# Pairing a minibinder with the sheet of a DUF4286 protein

An exposed β-sheet poses two chemical problems: its edge offers backbone groups that need precisely aligned partners, and its face mixes greasy side chains with charges that are costly to bury. Here the sheet belongs to a DUF4286 family protein from Pseudomonadota, met by a 77-residue minibinder. All structures and outcomes are computed, and none has been tested experimentally.

Target: MGDTKTTLVEFVVQGPAPDEWRMVLVEQGPWAPPLDGHLSRLQDRMYGCVEAALDGQLAERFPQSHGQHVVIQIDCYDLPRREVEEFFDRFSQGVFKYPDYRDALVASPFVKTLRFEIAFDADDRT

Starting binder: MDENEKKLLELFRRYRSGEFSDDEIVEVDFPLNRAQMLLMIKVFVDEERQKSYFKTVKKYMDLSDEVLIFSIDIRRR

Modelled complex:
Amino acid sequence: MGDTKTTLVEFVVQGPAPDEWRMVLVEQGPWAPPLDGHLSRLQDRMYGCVEAALDGQLAERFPQSHGQHVVIQIDCYDLPRREVEEFFDRFSQGVFKYPDYRDALVASPFVKTLRFEIAFDADDRT
Amino acid sequence: MDENEKKLLELFRRYRSGEFSDDEIVEVDFPLNRAQMLLMIKVFVDEERQKSYFKTVKKYMDLSDEVLIFSIDIRRR
């Protein structure tokens, strides 16, 4: 189920703030049960984005992002909102409680702040 | 013709020639304007996924017509 190749992100966007960069994941459903494999794949993508931001892979590709704010954003279409939001909240609130990731964030010259956003397409709920 | 336009034309040439494998990832690491972005999605993204990509891009293209930097996972079937 989740063994296809995956990109790091679908888009990198500067803005809307002039010192803010977004690593944008597009996740399109429907997700057939069981959800565990789908969530594991999303988790792997999110860890990959965190690592790429903190270790300078983003800044290598987009030098203007060096030392600026980074948002990892997930745009969800036709996904189970409750379950995905619960996972997202756990990941986003927990990832920097791990010492390796917290230390990497503090030490990184490439990223000033790193945060997460998620959005669901309201029109697809209907 | 600048270097970014040359890269884009080469991507479209490869597409027309059938040179992309089913699992190849197409990456663009330079700004695209609105028309170029929409064309890239139309050409390289599966029809089933295009609607989601367009909706996401629309959120950001309303902010600027000139700068949108992206990497696309293009899986052809």

Initially, the binder's third helix lies across target Phe11, Val26 and Tyr77, while its first strand pairs with target Val12. Each round modifies the parent sequence, the best design so far, and only improvements carry forward.

## 1. Arg49Pro

Due to Arg49Pro, the predicted interaction is severely undermined. Binder Arg49 rests against target Gln28, and the variant cannot be placed reliably. Proline removes that side chain and probably also distorts the third helix.

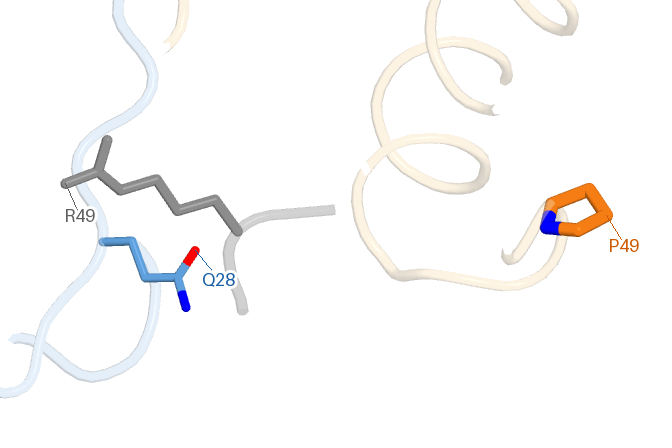
Arg49Pro overlaid on the earlier pose near target Gln28, with the old side chain gray, the new orange and the target blue. These views use one predicted model apiece and draw its polar contacts as dashes; the description keeps to bonds found in a majority of the models.

## 2. Ile72Asn

The Ile72Asn variant is predicted to be about as good a binder as the parent sequence. This second-strand position grazes target Glu10 before and Val9 after, so there is apparently little to lose.

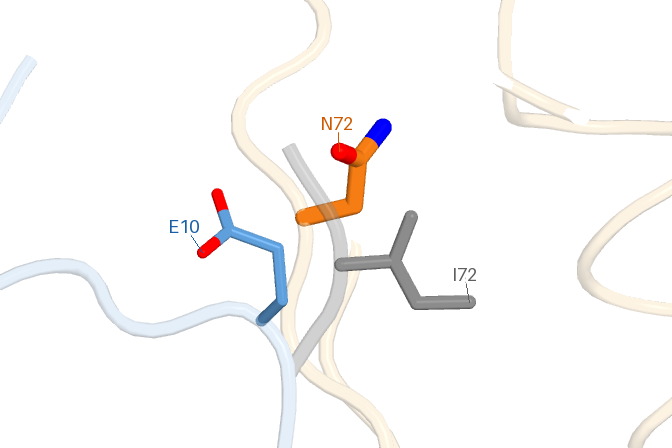
Ile72Asn beside target Glu10.

## 3. Ser52Ala

When Ser52Ala is introduced, modelled binding improves, and the change is kept. This third-helix residue trades a hydrogen bond to target Gln28 for packing against it, still touching target Tyr77. Perhaps the hydroxyl never repays the cost of shedding its water.

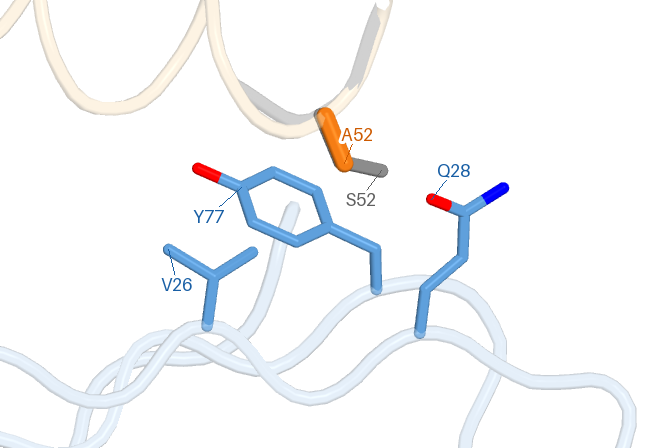
Ser52Ala among target Val26, Gln28 and Tyr77.

## 4. Lys59Pro + Tyr60Phe + Leu68Asn + Phe70Tyr

These changes produce far looser predicted binding, with no dependable pose. In the parent sequence, Lys59 forms a salt bridge with target Asp75, Tyr60 covers target Val13, Arg22 and Val24, and Leu68 and Phe70 pair with the target's edge. Proline within a helix is my suspect, though it is not isolated.

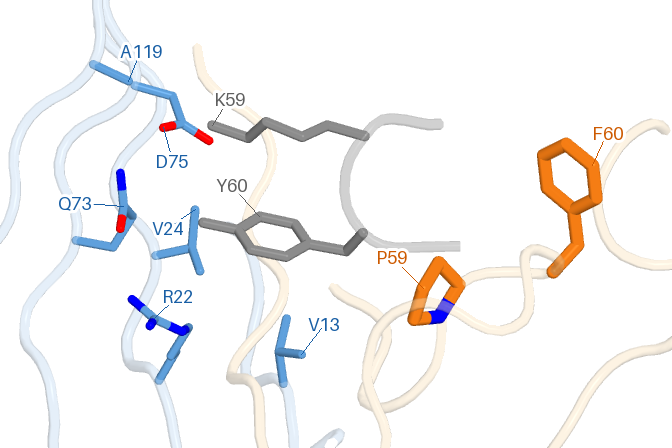
Lys59Pro + Tyr60Phe overlaid on the earlier pose near target Val13, Arg22, Val24 and Asp75.

## 5. Ile69Gly + Phe70Tyr + Ile74Phe + Arg75Lys

With these changes, the computed interaction is reinforced, and all four carry forward. The strand pairing shifts: Gly69 and Leu68 now bond to the backbone of target Val12, while Tyr70 moves onto target Phe11. Where Ile74 had no stable contact, Phe74 pairs with target Thr7 and nestles among target Val9, Met23, Ala52, Gln57 and Leu58.

Binder Lys75 gains a backbone hydrogen bond to target Gln57, and binder Asp29 a salt bridge to target Arg61. Filling the pocket between sheet and helix plausibly helps, but the credit belongs to the set.

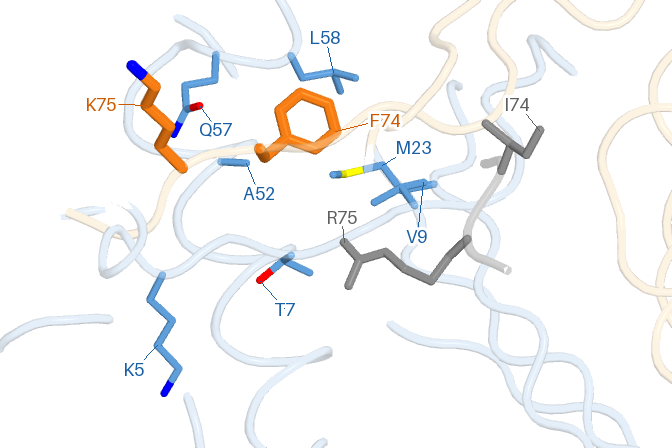
Ile74Phe + Arg75Lys near target Val9, Met23, Gln57 and Leu58, with the old binder overlaid on the new pose.

## 6. Glu48Ser

The Glu48Ser variant is a worse predicted binder than the parent sequence. Either residue bonds from the third helix to target Gln28 through its backbone, so the contacts do not explain the loss.

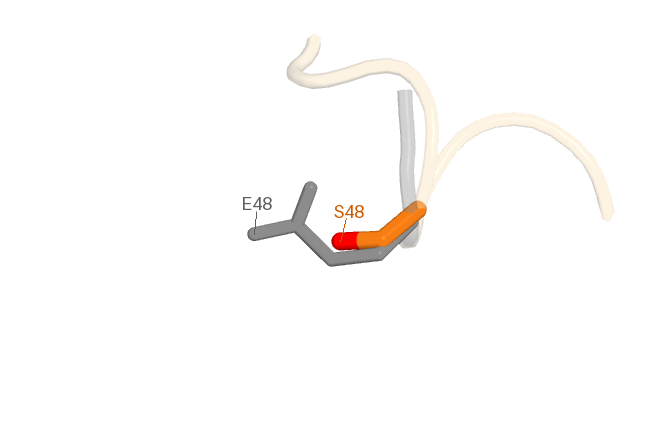
Glu48Ser, with no target residue close enough to draw.

## 7. Tyr60Leu + Val67Ile

When Tyr60Leu + Val67Ile enters the parent sequence, predicted binding improves greatly, and both stay. Leu60 gives up tyrosine's hydrogen bond to target Asp75 and contacts with Arg22 and Gln73, settling on target Phe11, Val13 and Val24. Loop residue 67 keeps target Phe11 but leaves Val13.

Nearby, binder Leu63 reaches target Arg22, and binder Ser64 bonds to the backbone of target Gln14. A compact aliphatic residue may seat the helix better on this greasy patch, although neither change is tested alone.

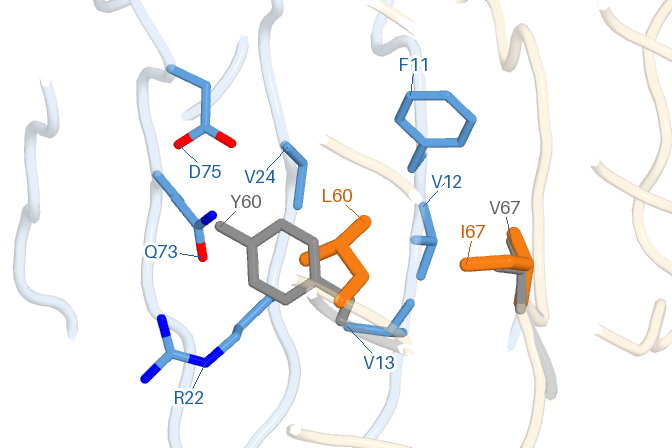
Tyr60Leu + Val67Ile around target Phe11, Val13, Val24 and Asp75.

## 8. Asp29Asn + Lys59Asp + Glu66Leu + Phe74Leu

This combination produces much looser modelled binding, and its placement is uncertain. Asn29 lacks the charge that paired with target Arg61, Asp59 would confront target Asp75 with a like charge, and Leu74 offers the pocket less bulk. Any of these could hurt, whereas binder Glu66 only brushed target Val13.

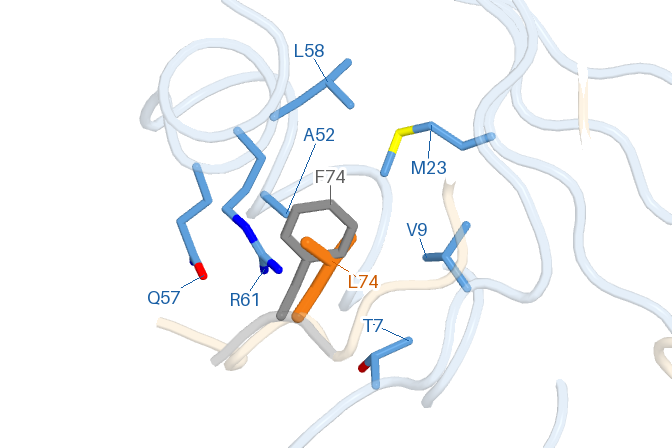
Phe74Leu among target Val9, Met23, Ala52 and Leu58.

## 9. Gly69Leu

Due to Gly69Leu alone, the expected interaction is badly undermined. Leucine packs against target Phe11 but loses glycine's backbone bond to target Val12, and binder Asp29, Leu63 and Leu68 each lose packing. This strand arrangement seems to leave no room for a large side chain here.

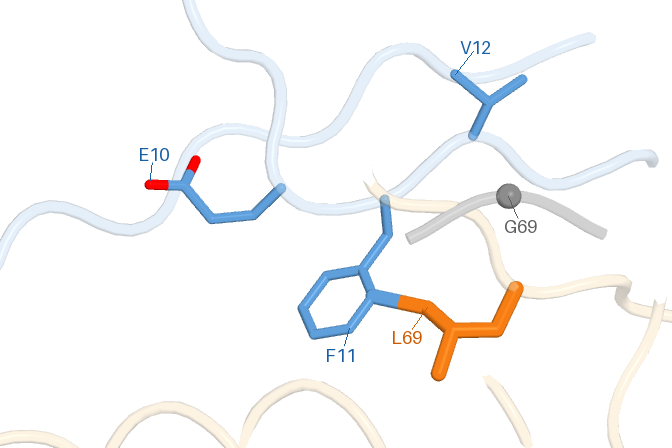
Gly69Leu near target Glu10, Phe11 and Val12, with the old binder overlaid on the new pose.

## 10. Ile72Leu + Asp73Leu

This variant is computed to bind about as well as the parent sequence, which stays. Leu72 retains backbone pairing with target Val9 and packing on Phe62. Leu73 loses a hydrogen bond to target Thr6 but gains contacts with target Leu8 and Arg61, while binder Ile25 leaves Leu8. The trades apparently cancel.

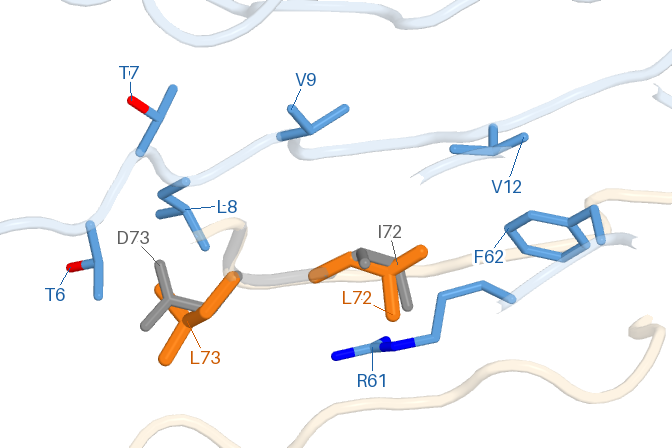
Ile72Leu + Asp73Leu near target Thr6, Leu8, Arg61 and Phe62.

## 11. Leu63Met + Ile67Val + Gly69Gln + Arg76Tyr

When these changes are introduced, predicted binding weakens sharply. Met63 preserves its contacts, but Val67 only skims the sheet and Gln69 loses the pairing with target Val12. In the binder's tail, Tyr76 forfeits arginine's salt bridges to target Asp44 and Glu51. Both the lost glycine and the lost charge are plausible causes.

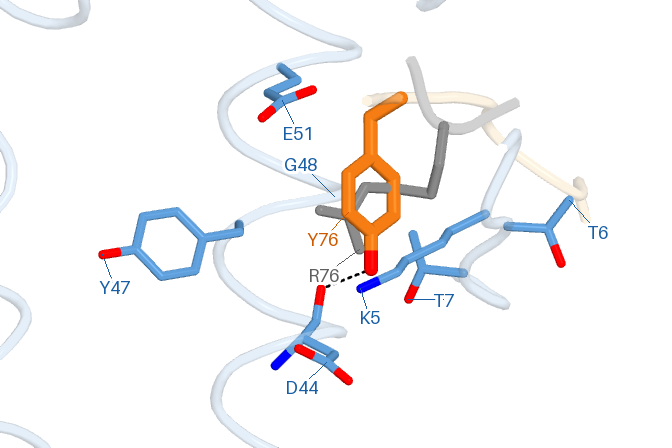
Arg76Tyr near target Lys5, Asp44 and Glu51.

## 12. Ala52Ser + Phe74Leu + Lys75Val + Arg77Asn

Compared with the parent sequence, this set produces far looser computed binding. Ser52 recovers its hydrogen bond to target Gln28, but binder positions 74, 75 and 77 all disengage, abandoning the pocket and Arg77's salt bridge with target Asp55. The tail appears to lose its anchoring.

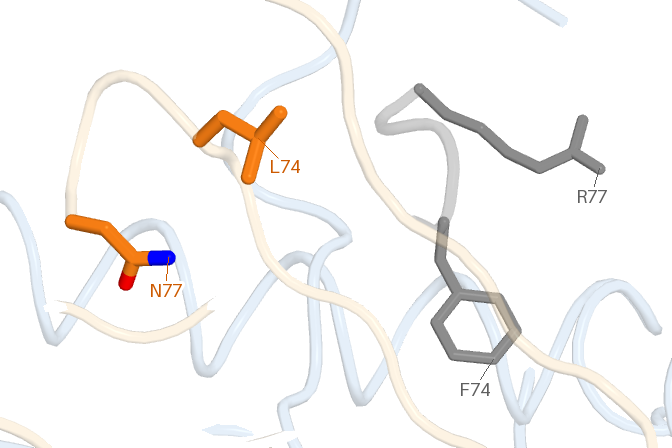
Phe74Leu + Arg77Asn, with the old binder overlaid on the new pose and no target residue within drawing range.

## 13. Ala35Glu + Asp46Pro

With Ala35Glu + Asp46Pro, the modelled interaction is strongly undermined. Neither position, in the second helix and a loop respectively, holds the target before or after. Yet binder Ser71 and Ile72 lose their backbone bonds to target Val9, suggesting an indirect effect through the binder's fold.

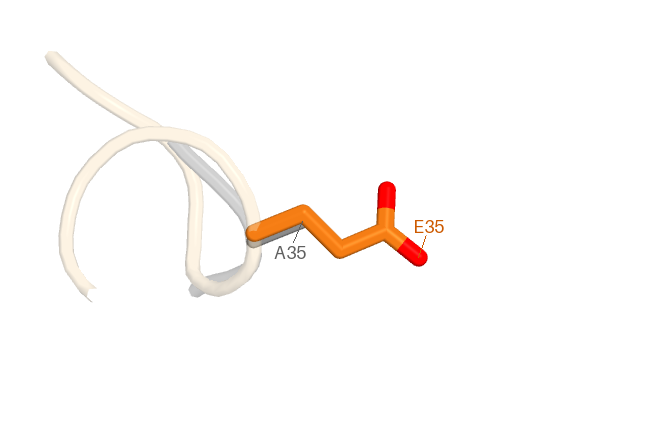
Ala35Glu, with no target residue near enough to show.

## 14. Tyr53Phe + Ser71Gly + Ile72Val + Phe74Ile

This variant is expected to be a worse binder than the parent sequence. Backbone pairing survives, but Phe53 lacks tyrosine's hydrogen bond to target Glu10, Val72 leaves target Arg61, and Ile74 no longer reaches target Val9, Met23 or Leu58. Strand pairing seemingly cannot replace those side-chain contacts.

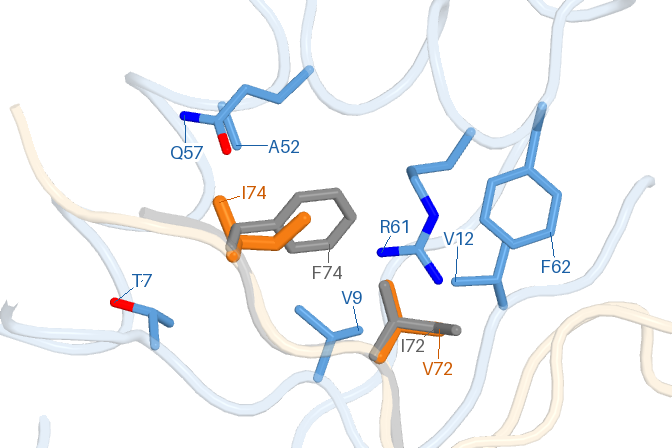
Ile72Val + Phe74Ile near target Val9, Ala52, Gln57 and Phe62.

## 15. Asp29Tyr + Ala52Met + Leu60Ile + Phe74Asn

When these four are introduced, computed binding is greatly weakened. Tyr29 loses the salt bridge to target Arg61, Ile60 loses target Val24, and Asn74 leaves the pocket, while Met52 still contacts target Gln28 and Tyr77. A polar amide should suit that greasy pocket poorly, but its share of the damage is unknown.

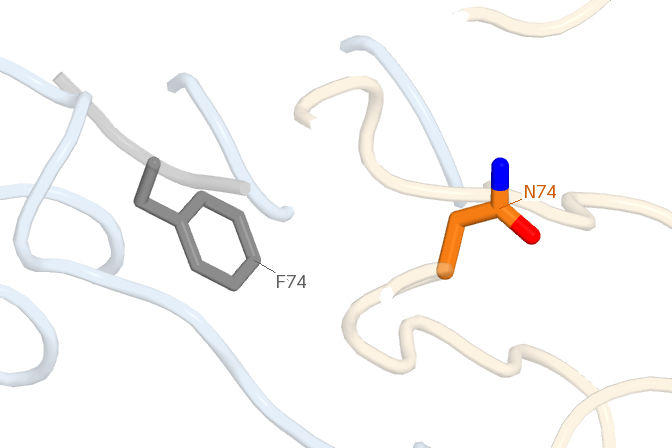
Phe74Asn, with the old binder overlaid on the new pose and no target residue close enough to draw.

## 16. Ile67Phe + Tyr70His + Lys75Tyr + Arg77Lys

These changes produce much looser predicted binding. Phe67 moves from target Phe11 to Val13, His70 adds a bond to the backbone of target Glu10, and Tyr75 picks up target Thr4 and Thr6. However, Lys77 fails to hold target Asp55, and binder Arg76 loses some packing. Keeping the positive charge does not preserve the salt bridge in this combination.

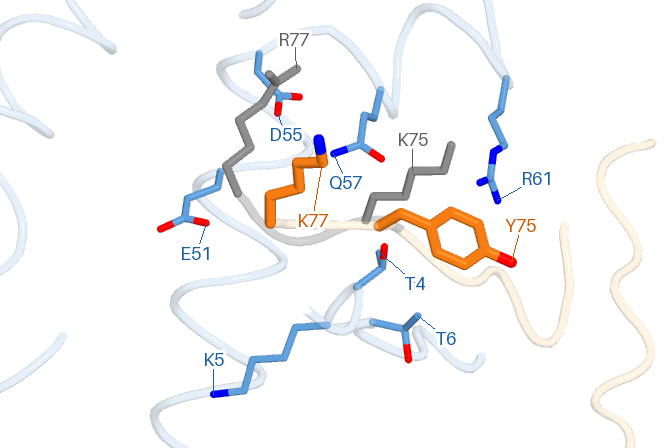
Lys75Tyr + Arg77Lys near target Thr4, Thr6, Asp55 and Gln57.

## What this target wants

The best design comes from round 7 and is predicted to bind far better than the start, with a confidently modelled interface. It carries Ser52Ala + Tyr60Leu + Val67Ile + Ile69Gly + Phe70Tyr + Ile74Phe + Arg75Lys.

Final binder: MDENEKKLLELFRRYRSGEFSDDEIVEVDFPLNRAQMLLMIKVFVDEERQKAYFKTVKKLMDLSDEILGYSIDFKRR

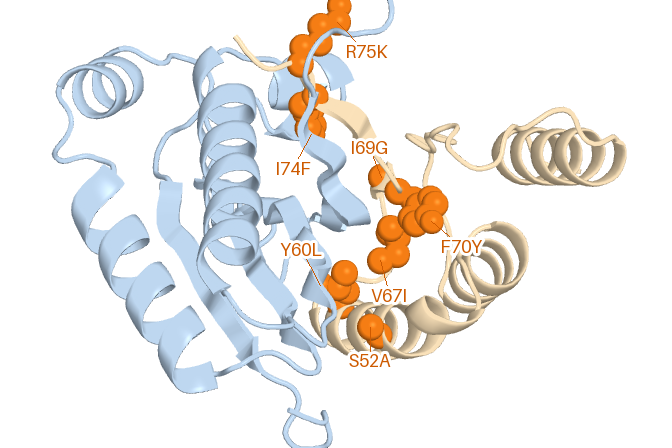
The final complex, with the target pale blue, the binder pale orange and side chains that differ from the start as orange spheres.

The predictions favor a binder strand paired along the target's edge from Lys5 to Val12, with glycine at binder position 69 and phenylalanine at 74 filling the pocket by target Val9, Met23 and Leu58. Every replacement of Phe74 fares worse, though always alongside other changes. On the sheet's face, they favor a small nonpolar residue at binder position 52 and the aliphatic pair Leu60 and Ile67 around target Phe11.

Around this core, the favored design matches charges: binder Asp29 with target Arg61, binder Lys59 with target Asp75, and binder Arg76 and Arg77 with target Asp44, Glu51 and Asp55. Binder positions 72 and 73 look more forgiving. The predictions argue against proline in or just before the third helix, bulk at position 69, a smaller or polar residue at 74, and giving up those salt bridges.